Designing a nanobody against a DUF6165 family protein

The target is a DUF6165 family protein from Methylocystis sp. MJC1.

Target sequence: MTNRQSISGNNEPLMLPASIGELFDRISILELKEHHIADVKKLSNVRQELKLLRETECRLRLATSDLASVRRELAEVNAALWAIEDEIRECERRGDFGSRFIELARSVYLQNDRRSALKYRLNQLCGSSLVEEKSYC

Starting nanobody, numbered sequentially: QVQLQESGGGLVQAGGSLRLSCAASGSVSSNAQMTWYRQAPGKQREWVATMITSSLKQYASSVEGRFTLSRDNAKNTVYLQMNSLKPEDTAVYYCNLFQRRAFYWGQGTQVTVSS

Predicted starting complex, target first:
């Protein structure tokens, strides 16, 4: 008898091809969520996904000194985006759409460009042959 | 097309203060981001502080409350005021600028805090 649960995938995580940069980006975002989220059910989901991604990282025997530095910079970008989102929501709550709001909105584009550049560098440090023409996802 | 020059490093006794400057020249965007890093001998480069916007700044926990960022837009210069310096703040301090999908680095300035 075929087990319909395993075929449907509802109880299993969705598995997609991902670059090393995407793996580390998602880990850094989940670590921010773990730090900030108070809802017990949401926090449990965050921790479950984080565990799976850290197991994946462990299997990838990645060991360069430059890797840790770039991962820290990526975490800084995601922390900055988190802070920008908080400040934009504060501006919205107060109806403040002046120069501060404009600076925050412009910084979103800059931080996303920085995030993309750091993910690209992580891919190069871990296996540059996968870069550019095949890493558009 | 962008050049960065750090200055203001030197030798200071523990508890003292220094102000670092990072001056950017060339084709600098009005929304370019300037960040301070530091590297002690034998250690990995670590993040110190980032000027996200004129009103939003972030600091590493090891320096928060002691270091303060400020900016002079007319000079394209970011300052790092370092107060209550400790021997563990001894490092080469690097300025980084990110704009137009590119990173630019200065040559660094040495800060030495003696006990």

Every structure and outcome here reflects how a prediction model saw the interface, and none comes from an experiment.

(1) The CDR2 mutation I52V was expected to leave affinity about unchanged. Valine, one carbon shorter than isoleucine, still packed against the target's A80 and I84, and the binder's Q58 gained contact with A80. The extra carbon seemed dispensable here, and the starting design remained the parent.

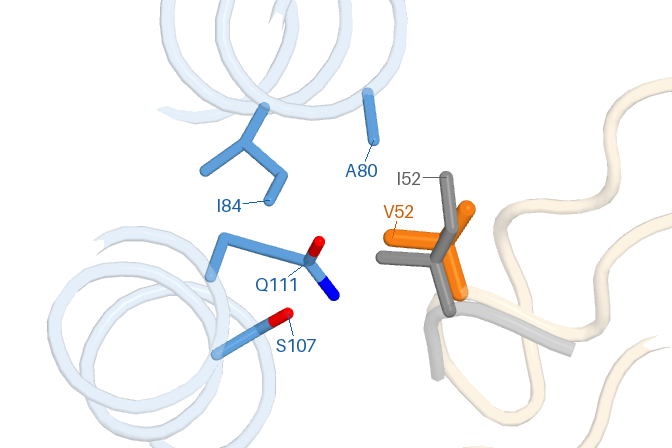
I52V beside target residues A80, I84, S107 and Q111, with the old side chain in gray, the new one in orange and the target's residues in blue. In every panel, a dashed line is a polar contact in that particular model; the text goes by what most predictions agree on, which may be fewer bonds.

(2) Q58P, in the binder's CDR2, was predicted to destabilize the complex. Glutamine had hydrogen-bonded to the backbone of target A79, whereas proline, which has no hydrogen to donate, made no lasting contact. The lost bond probably contributed, although CDR1 contacts also rearranged. The parent kept Q58.

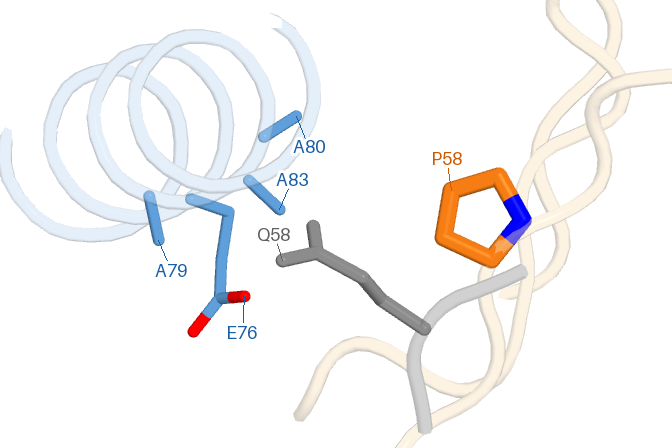
Q58P with target residues E76, A79, A80 and A83.

(3) The candidate carrying Q33H in CDR1 was superior by the score and became the parent. Histidine preserved glutamine's hydrogen bond to target Q111 and added both a hydrogen bond and packing with target R114, while the binder's Y37 gave up its own bond to that arginine. A flat, polar ring probably suited this site because it could pack and hydrogen-bond at once.

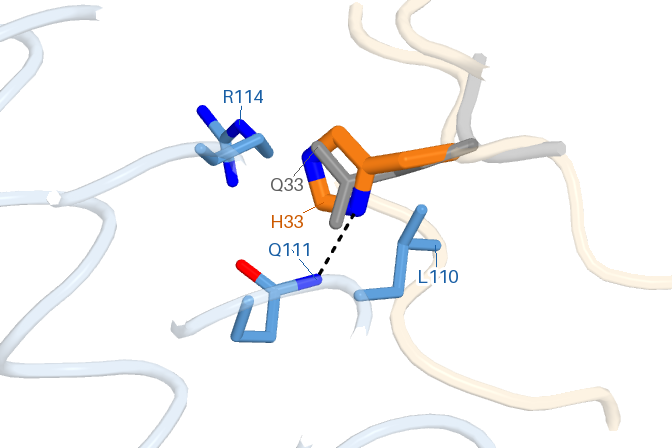
Q33H with target residues L110, Q111 and R114.

(4) H33V, at the same CDR1 position, was expected to reduce affinity and was dropped. Valine still lay against target R114, but its hydrocarbon side chain could not replace histidine's hydrogen bonds to Q111 and R114. Packing alone appeared insufficient at this position.

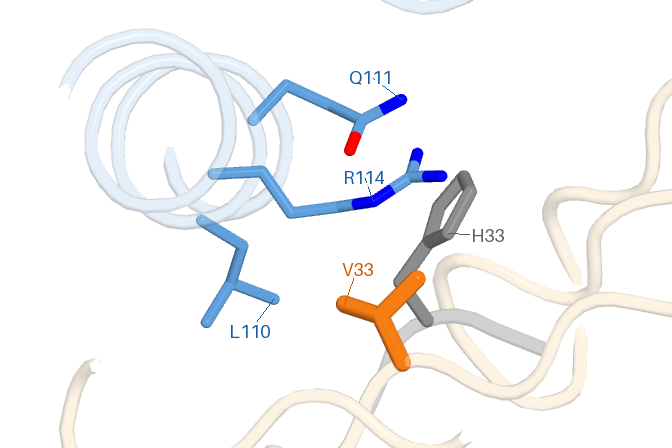
H33V with target residues L110, Q111 and R114.

(5) L56W in CDR2 was predicted to destabilize the complex severely. Leucine had rested on the target's A83, I84 and E87, but with tryptophan the binder could not be placed reliably. The bulky indole may have fitted poorly against this helix, though there were no dependable contacts to confirm it. Leucine stayed.

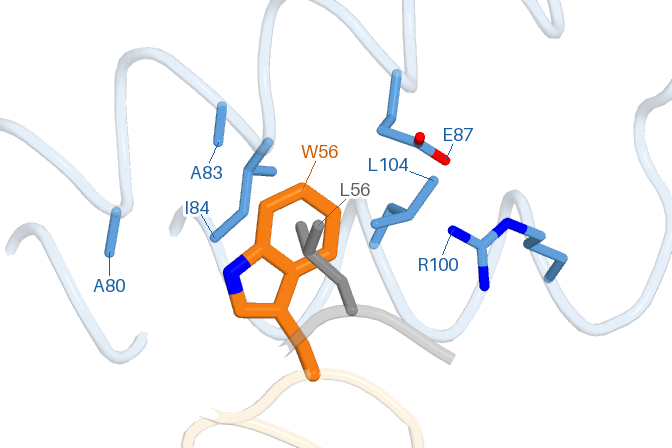
L56W with target residues A80, A83, I84, E87, R100 and L104.

(6) The pair H33L/R101V, in CDR1 and CDR3, was far inferior by the score and was discarded. The binder's L33 packed against target L110 and R114 but lacked histidine's hydrogen bonds. Its V101 only grazed target D113 and A117, where arginine had formed a salt bridge to D113. Both mutations removed polar interactions, and either or both could account for the decline.

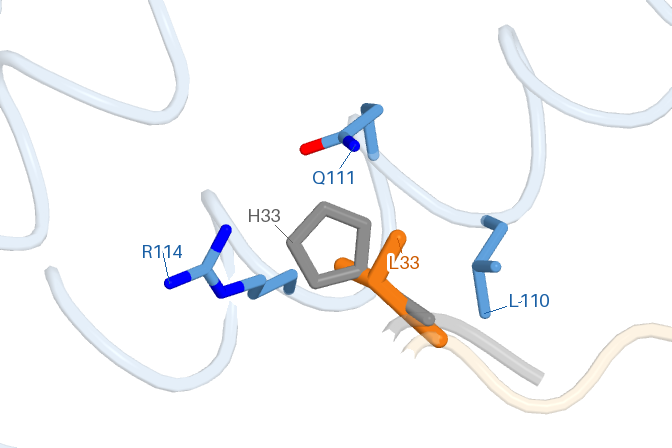
H33L with target residues L110, Q111 and R114.

(7) A32G/I52Y, in CDR1 and CDR2, was expected to hurt considerably. The binder's A32 had brushed target L110, and glycine made no consistent contact. Tyrosine kept isoleucine's packing on target A80 and I84 and added a hydrogen bond to S107, but the binder sat in a different pose. Added bulk or a more flexible CDR1 might have moved it. The parent was unchanged.

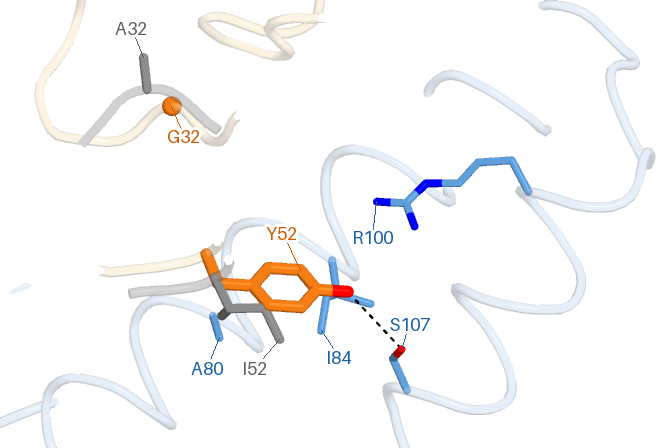
I52Y/A32G with target residues A80, I84, R100 and S107, the old binder laid onto the new pose.

(8) S55R/F98L, in CDR2 and CDR3, was predicted to stabilize the complex, and this candidate became the parent. Leucine packed against target L110 and R114, giving up phenylalanine's contacts with D113 and A117. Arginine lay close to target R100, which serine had hardly reached, and these like charges offered no obvious benefit. The pose shifted: the binder's H33 traded target R114 for S107, its N31 gained a hydrogen bond to R106, and its Y37 lost one to E76. The new seating may explain the gain, but neither mutation was tested alone.

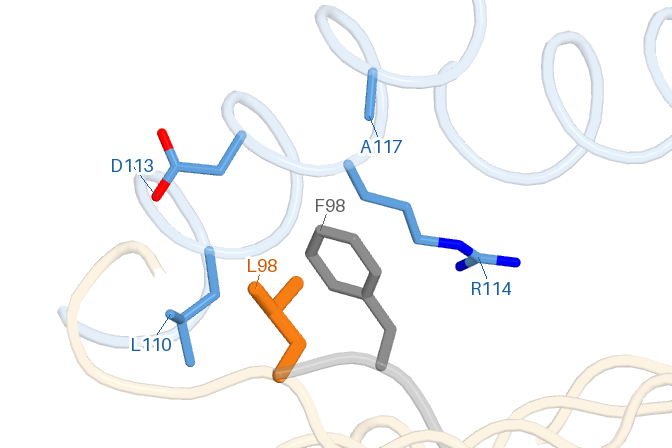
F98L with target residues L110, D113, R114 and A117.

(9) T35A/L56Y, in CDR1 and CDR2, was expected to reduce affinity sharply and was not kept. In the parent, the binder's T35 lightly touched target E73 and R114, and its L56 packed on I84. The candidate had no reliable pose. Tyrosine may have fitted as poorly as tryptophan at position 56, but a contribution from T35A could not be excluded.

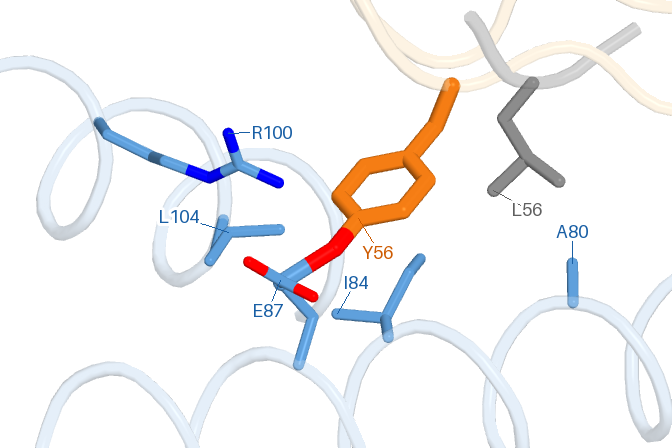
L56Y with target residues A80, I84, E87, R100 and L104.

(10) By the score, S30Y/Q58H, in CDR1 and CDR2, was much inferior to the parent, which was retained. The binder's Q58 had packed on target E76 and hydrogen-bonded to both the E76 backbone and R114, whereas histidine only packed on A80. Tyrosine exchanged serine's marginal contact with target R106 for an equally faint one with I102. The binder's E46 and W47 also lost contacts with target S69. Losing glutamine's bonds was a plausible cause, though it was not isolated.

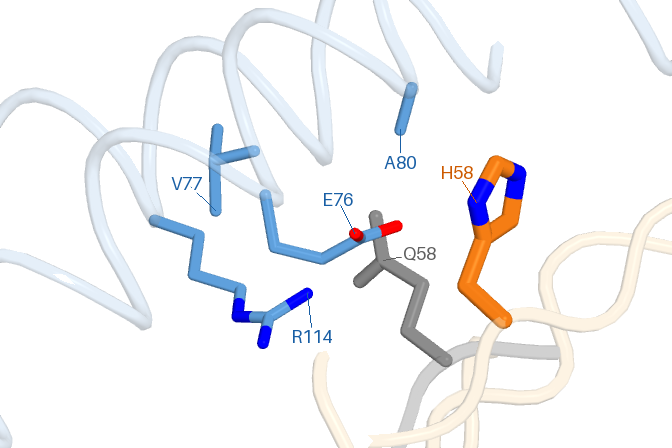
Q58H with target residues E76, V77, A80 and R114.

(11) I52V/F103L, in CDR2 and CDR3, was predicted to destabilize the complex greatly and was set aside. Valine packed on target Q111, as isoleucine did in this parent, but leucine lost phenylalanine's packing on R114 and A117. Hydrogen bonds from the binder's N31 to target R106 and from its Q58 to R114 also disappeared. Since I52V alone had been neutral, F103L was the likelier cause, although that comparison involved an earlier parent and pose.

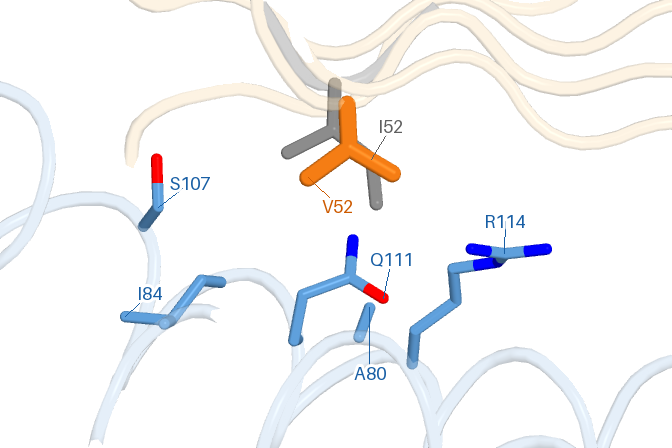
I52V with target residues A80, I84, S107, Q111 and R114.

(12) T50F in CDR2 was expected to hurt badly. Threonine had both hydrogen-bonded to and packed against target R114, and the phenylalanine candidate could not be positioned with confidence. The ring lacked a hydroxyl and was probably too large for the space beside that arginine. Threonine was kept.

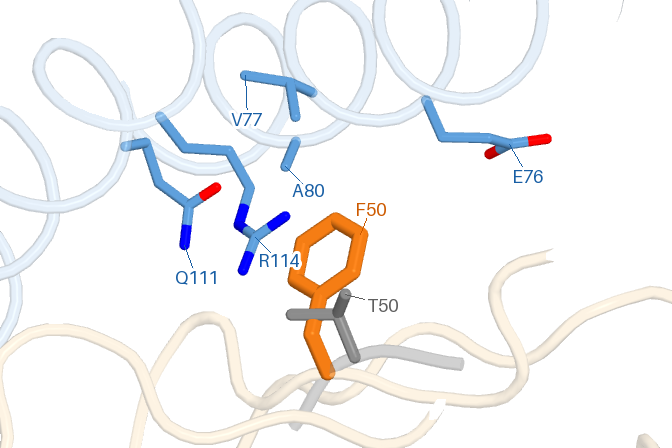
T50F with target residues E76, V77, A80, Q111 and R114.

(13) With L56N/L98T, in CDR2 and CDR3, affinity was expected to fall steeply, so the parent stood. The binder's L56 had covered target I84, and its L98 had packed against L110 and R114. No trustworthy pose emerged with the smaller, polar replacements. Loss of hydrophobic surface was a reasonable explanation, but the two effects could not be separated.

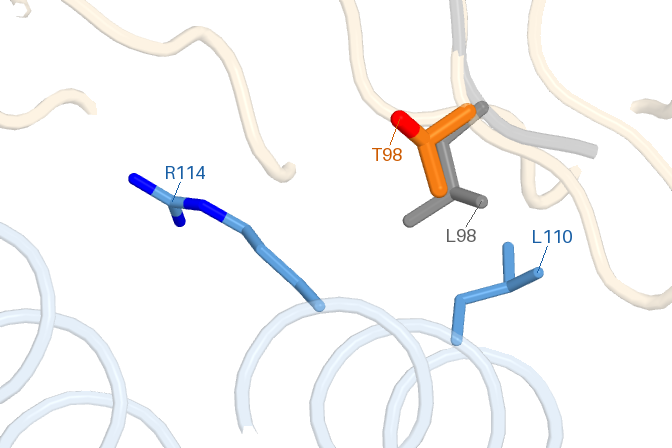
L98T with target residues L110 and R114, the variant laid onto the earlier design's pose.

(14) I52F/F103L, in CDR2 and CDR3, proved far inferior by the score and was not carried forward. The binder adopted a different pose, in which its residue 52 left target Q111 for A83, I84, E87 and L104, and its residue 103 left R114 and A117 for E90. The new packing apparently did not compensate for the old arrangement, and either mutation could have caused the move.

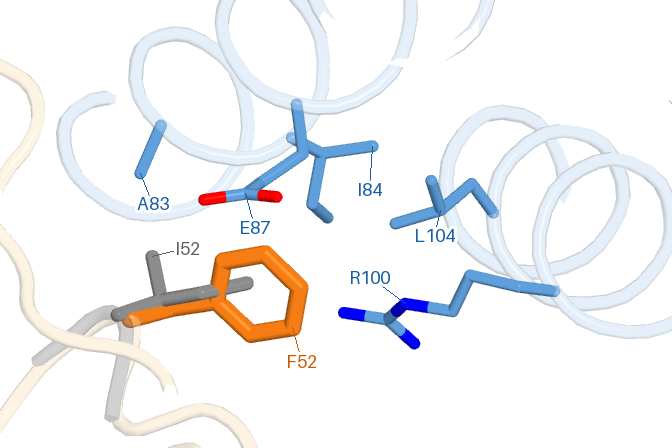
I52F with target residues A83, I84, E87, R100 and L104, the old binder laid onto the new pose.

(15) N31L/Q58E, in CDR1 and CDR2, was predicted to be strongly destabilizing and was rejected. The binder's N31 had hydrogen-bonded to target R106, and its Q58 to R114 and the E76 backbone. The candidate gave no dependable pose. Leucine cannot hydrogen-bond through its side chain, while glutamate cannot donate to a backbone carbonyl and might be repelled by E76, so both mutations were plausible liabilities.

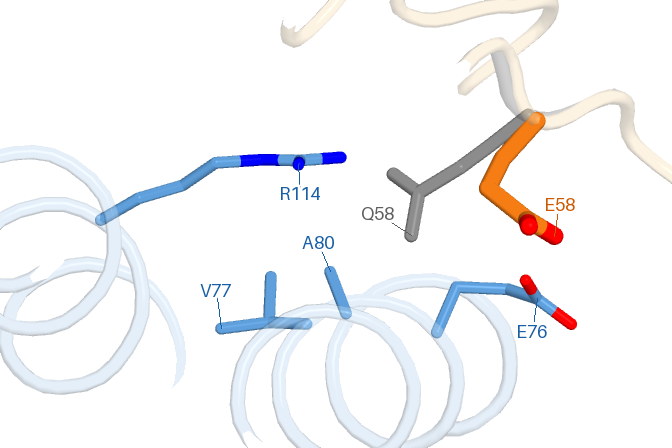
Q58E with target residues E76, V77, A80 and R114, the variant laid onto the earlier design's pose.

(16) The CDR1 reversion H33Q was expected to reduce affinity, and histidine was retained. Glutamine kept the hydrogen bond to target Q111 but lost the one to S107, along with the ring's packing on S107, L110 and Q111. Despite a few new contacts elsewhere, histidine was thus favored over glutamine in a second background, probably because it combined bonding with packing.

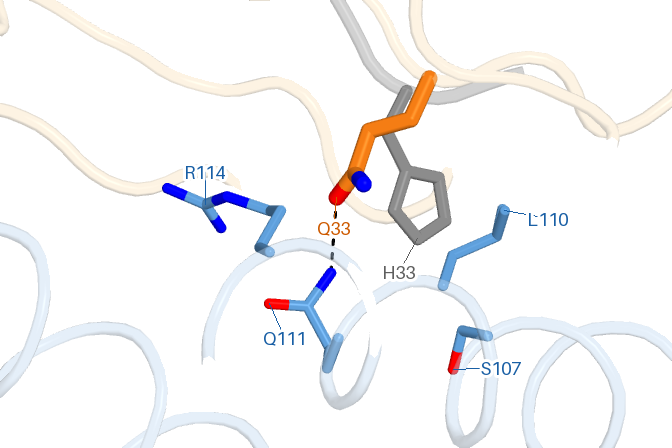
H33Q with target residues S107, L110, Q111 and R114.

(17) L98V in CDR3 was expected to hurt substantially and was not adopted. Valine packed on target D113 and R114 but no longer on L110. The pose shifted, and the binder's N31 lost target R106 while its E46 lost S69. Leucine and phenylalanine had both reached L110, suggesting that valine was too short to hold this part of the interface.

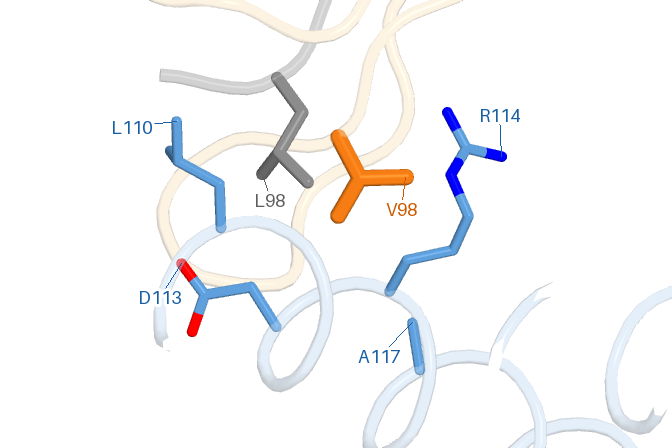
L98V with target residues L110, D113, R114 and A117.

The best design overall was candidate 8, carrying Q33H/S55R/F98L. It was far superior to the starting nanobody by the score, and its interface was predicted with confidence.

Final sequence: QVQLQESGGGLVQAGGSLRLSCAASGSVSSNAHMTWYRQAPGKQREWVATMITSRLKQYASSVEGRFTLSRDNAKNTVYLQMNSLKPEDTAVYYCNLLQRRAFYWGQGTQVTVSS

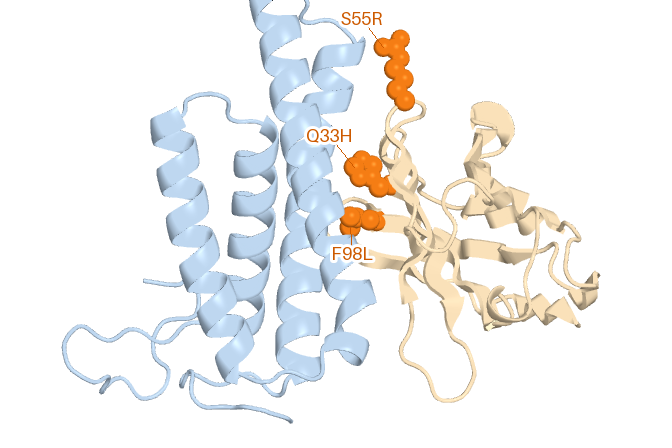
The whole final complex, with the target in pale blue, the binder in pale orange and the side chains that differ from the start as orange spheres.

Against this helical surface, the predictions favor a binder that surrounds target R114 with both polar and nonpolar side chains. On the polar side, they favor a small hydroxyl-bearing residue at binder position 50 and glutamine at 58, which also bonds to the target's E76 backbone. On the nonpolar side, they favor leucine at 98, long enough to reach target L110, and probably an aromatic ring at 103 against R114 and A117.

Elsewhere, they favor histidine at binder position 33 to engage target S107, L110 and Q111, and medium-sized aliphatic residues at 52 and 56 against Q111 and I84. The binder's N31 supplies a hydrogen bond to target R106, and its framework residues Y37, E46 and W47 cover the stretch from target S69 to E76. The value of binder R55, next to a like charge, remains unresolved.

The predictions argue against large rings at binder positions 50 and 56, short side chains at 98, and replacing H33 or Q58 with residues that lose their hydrogen bonds. They also caution against aromatics at 52, although these were tested only alongside other mutations.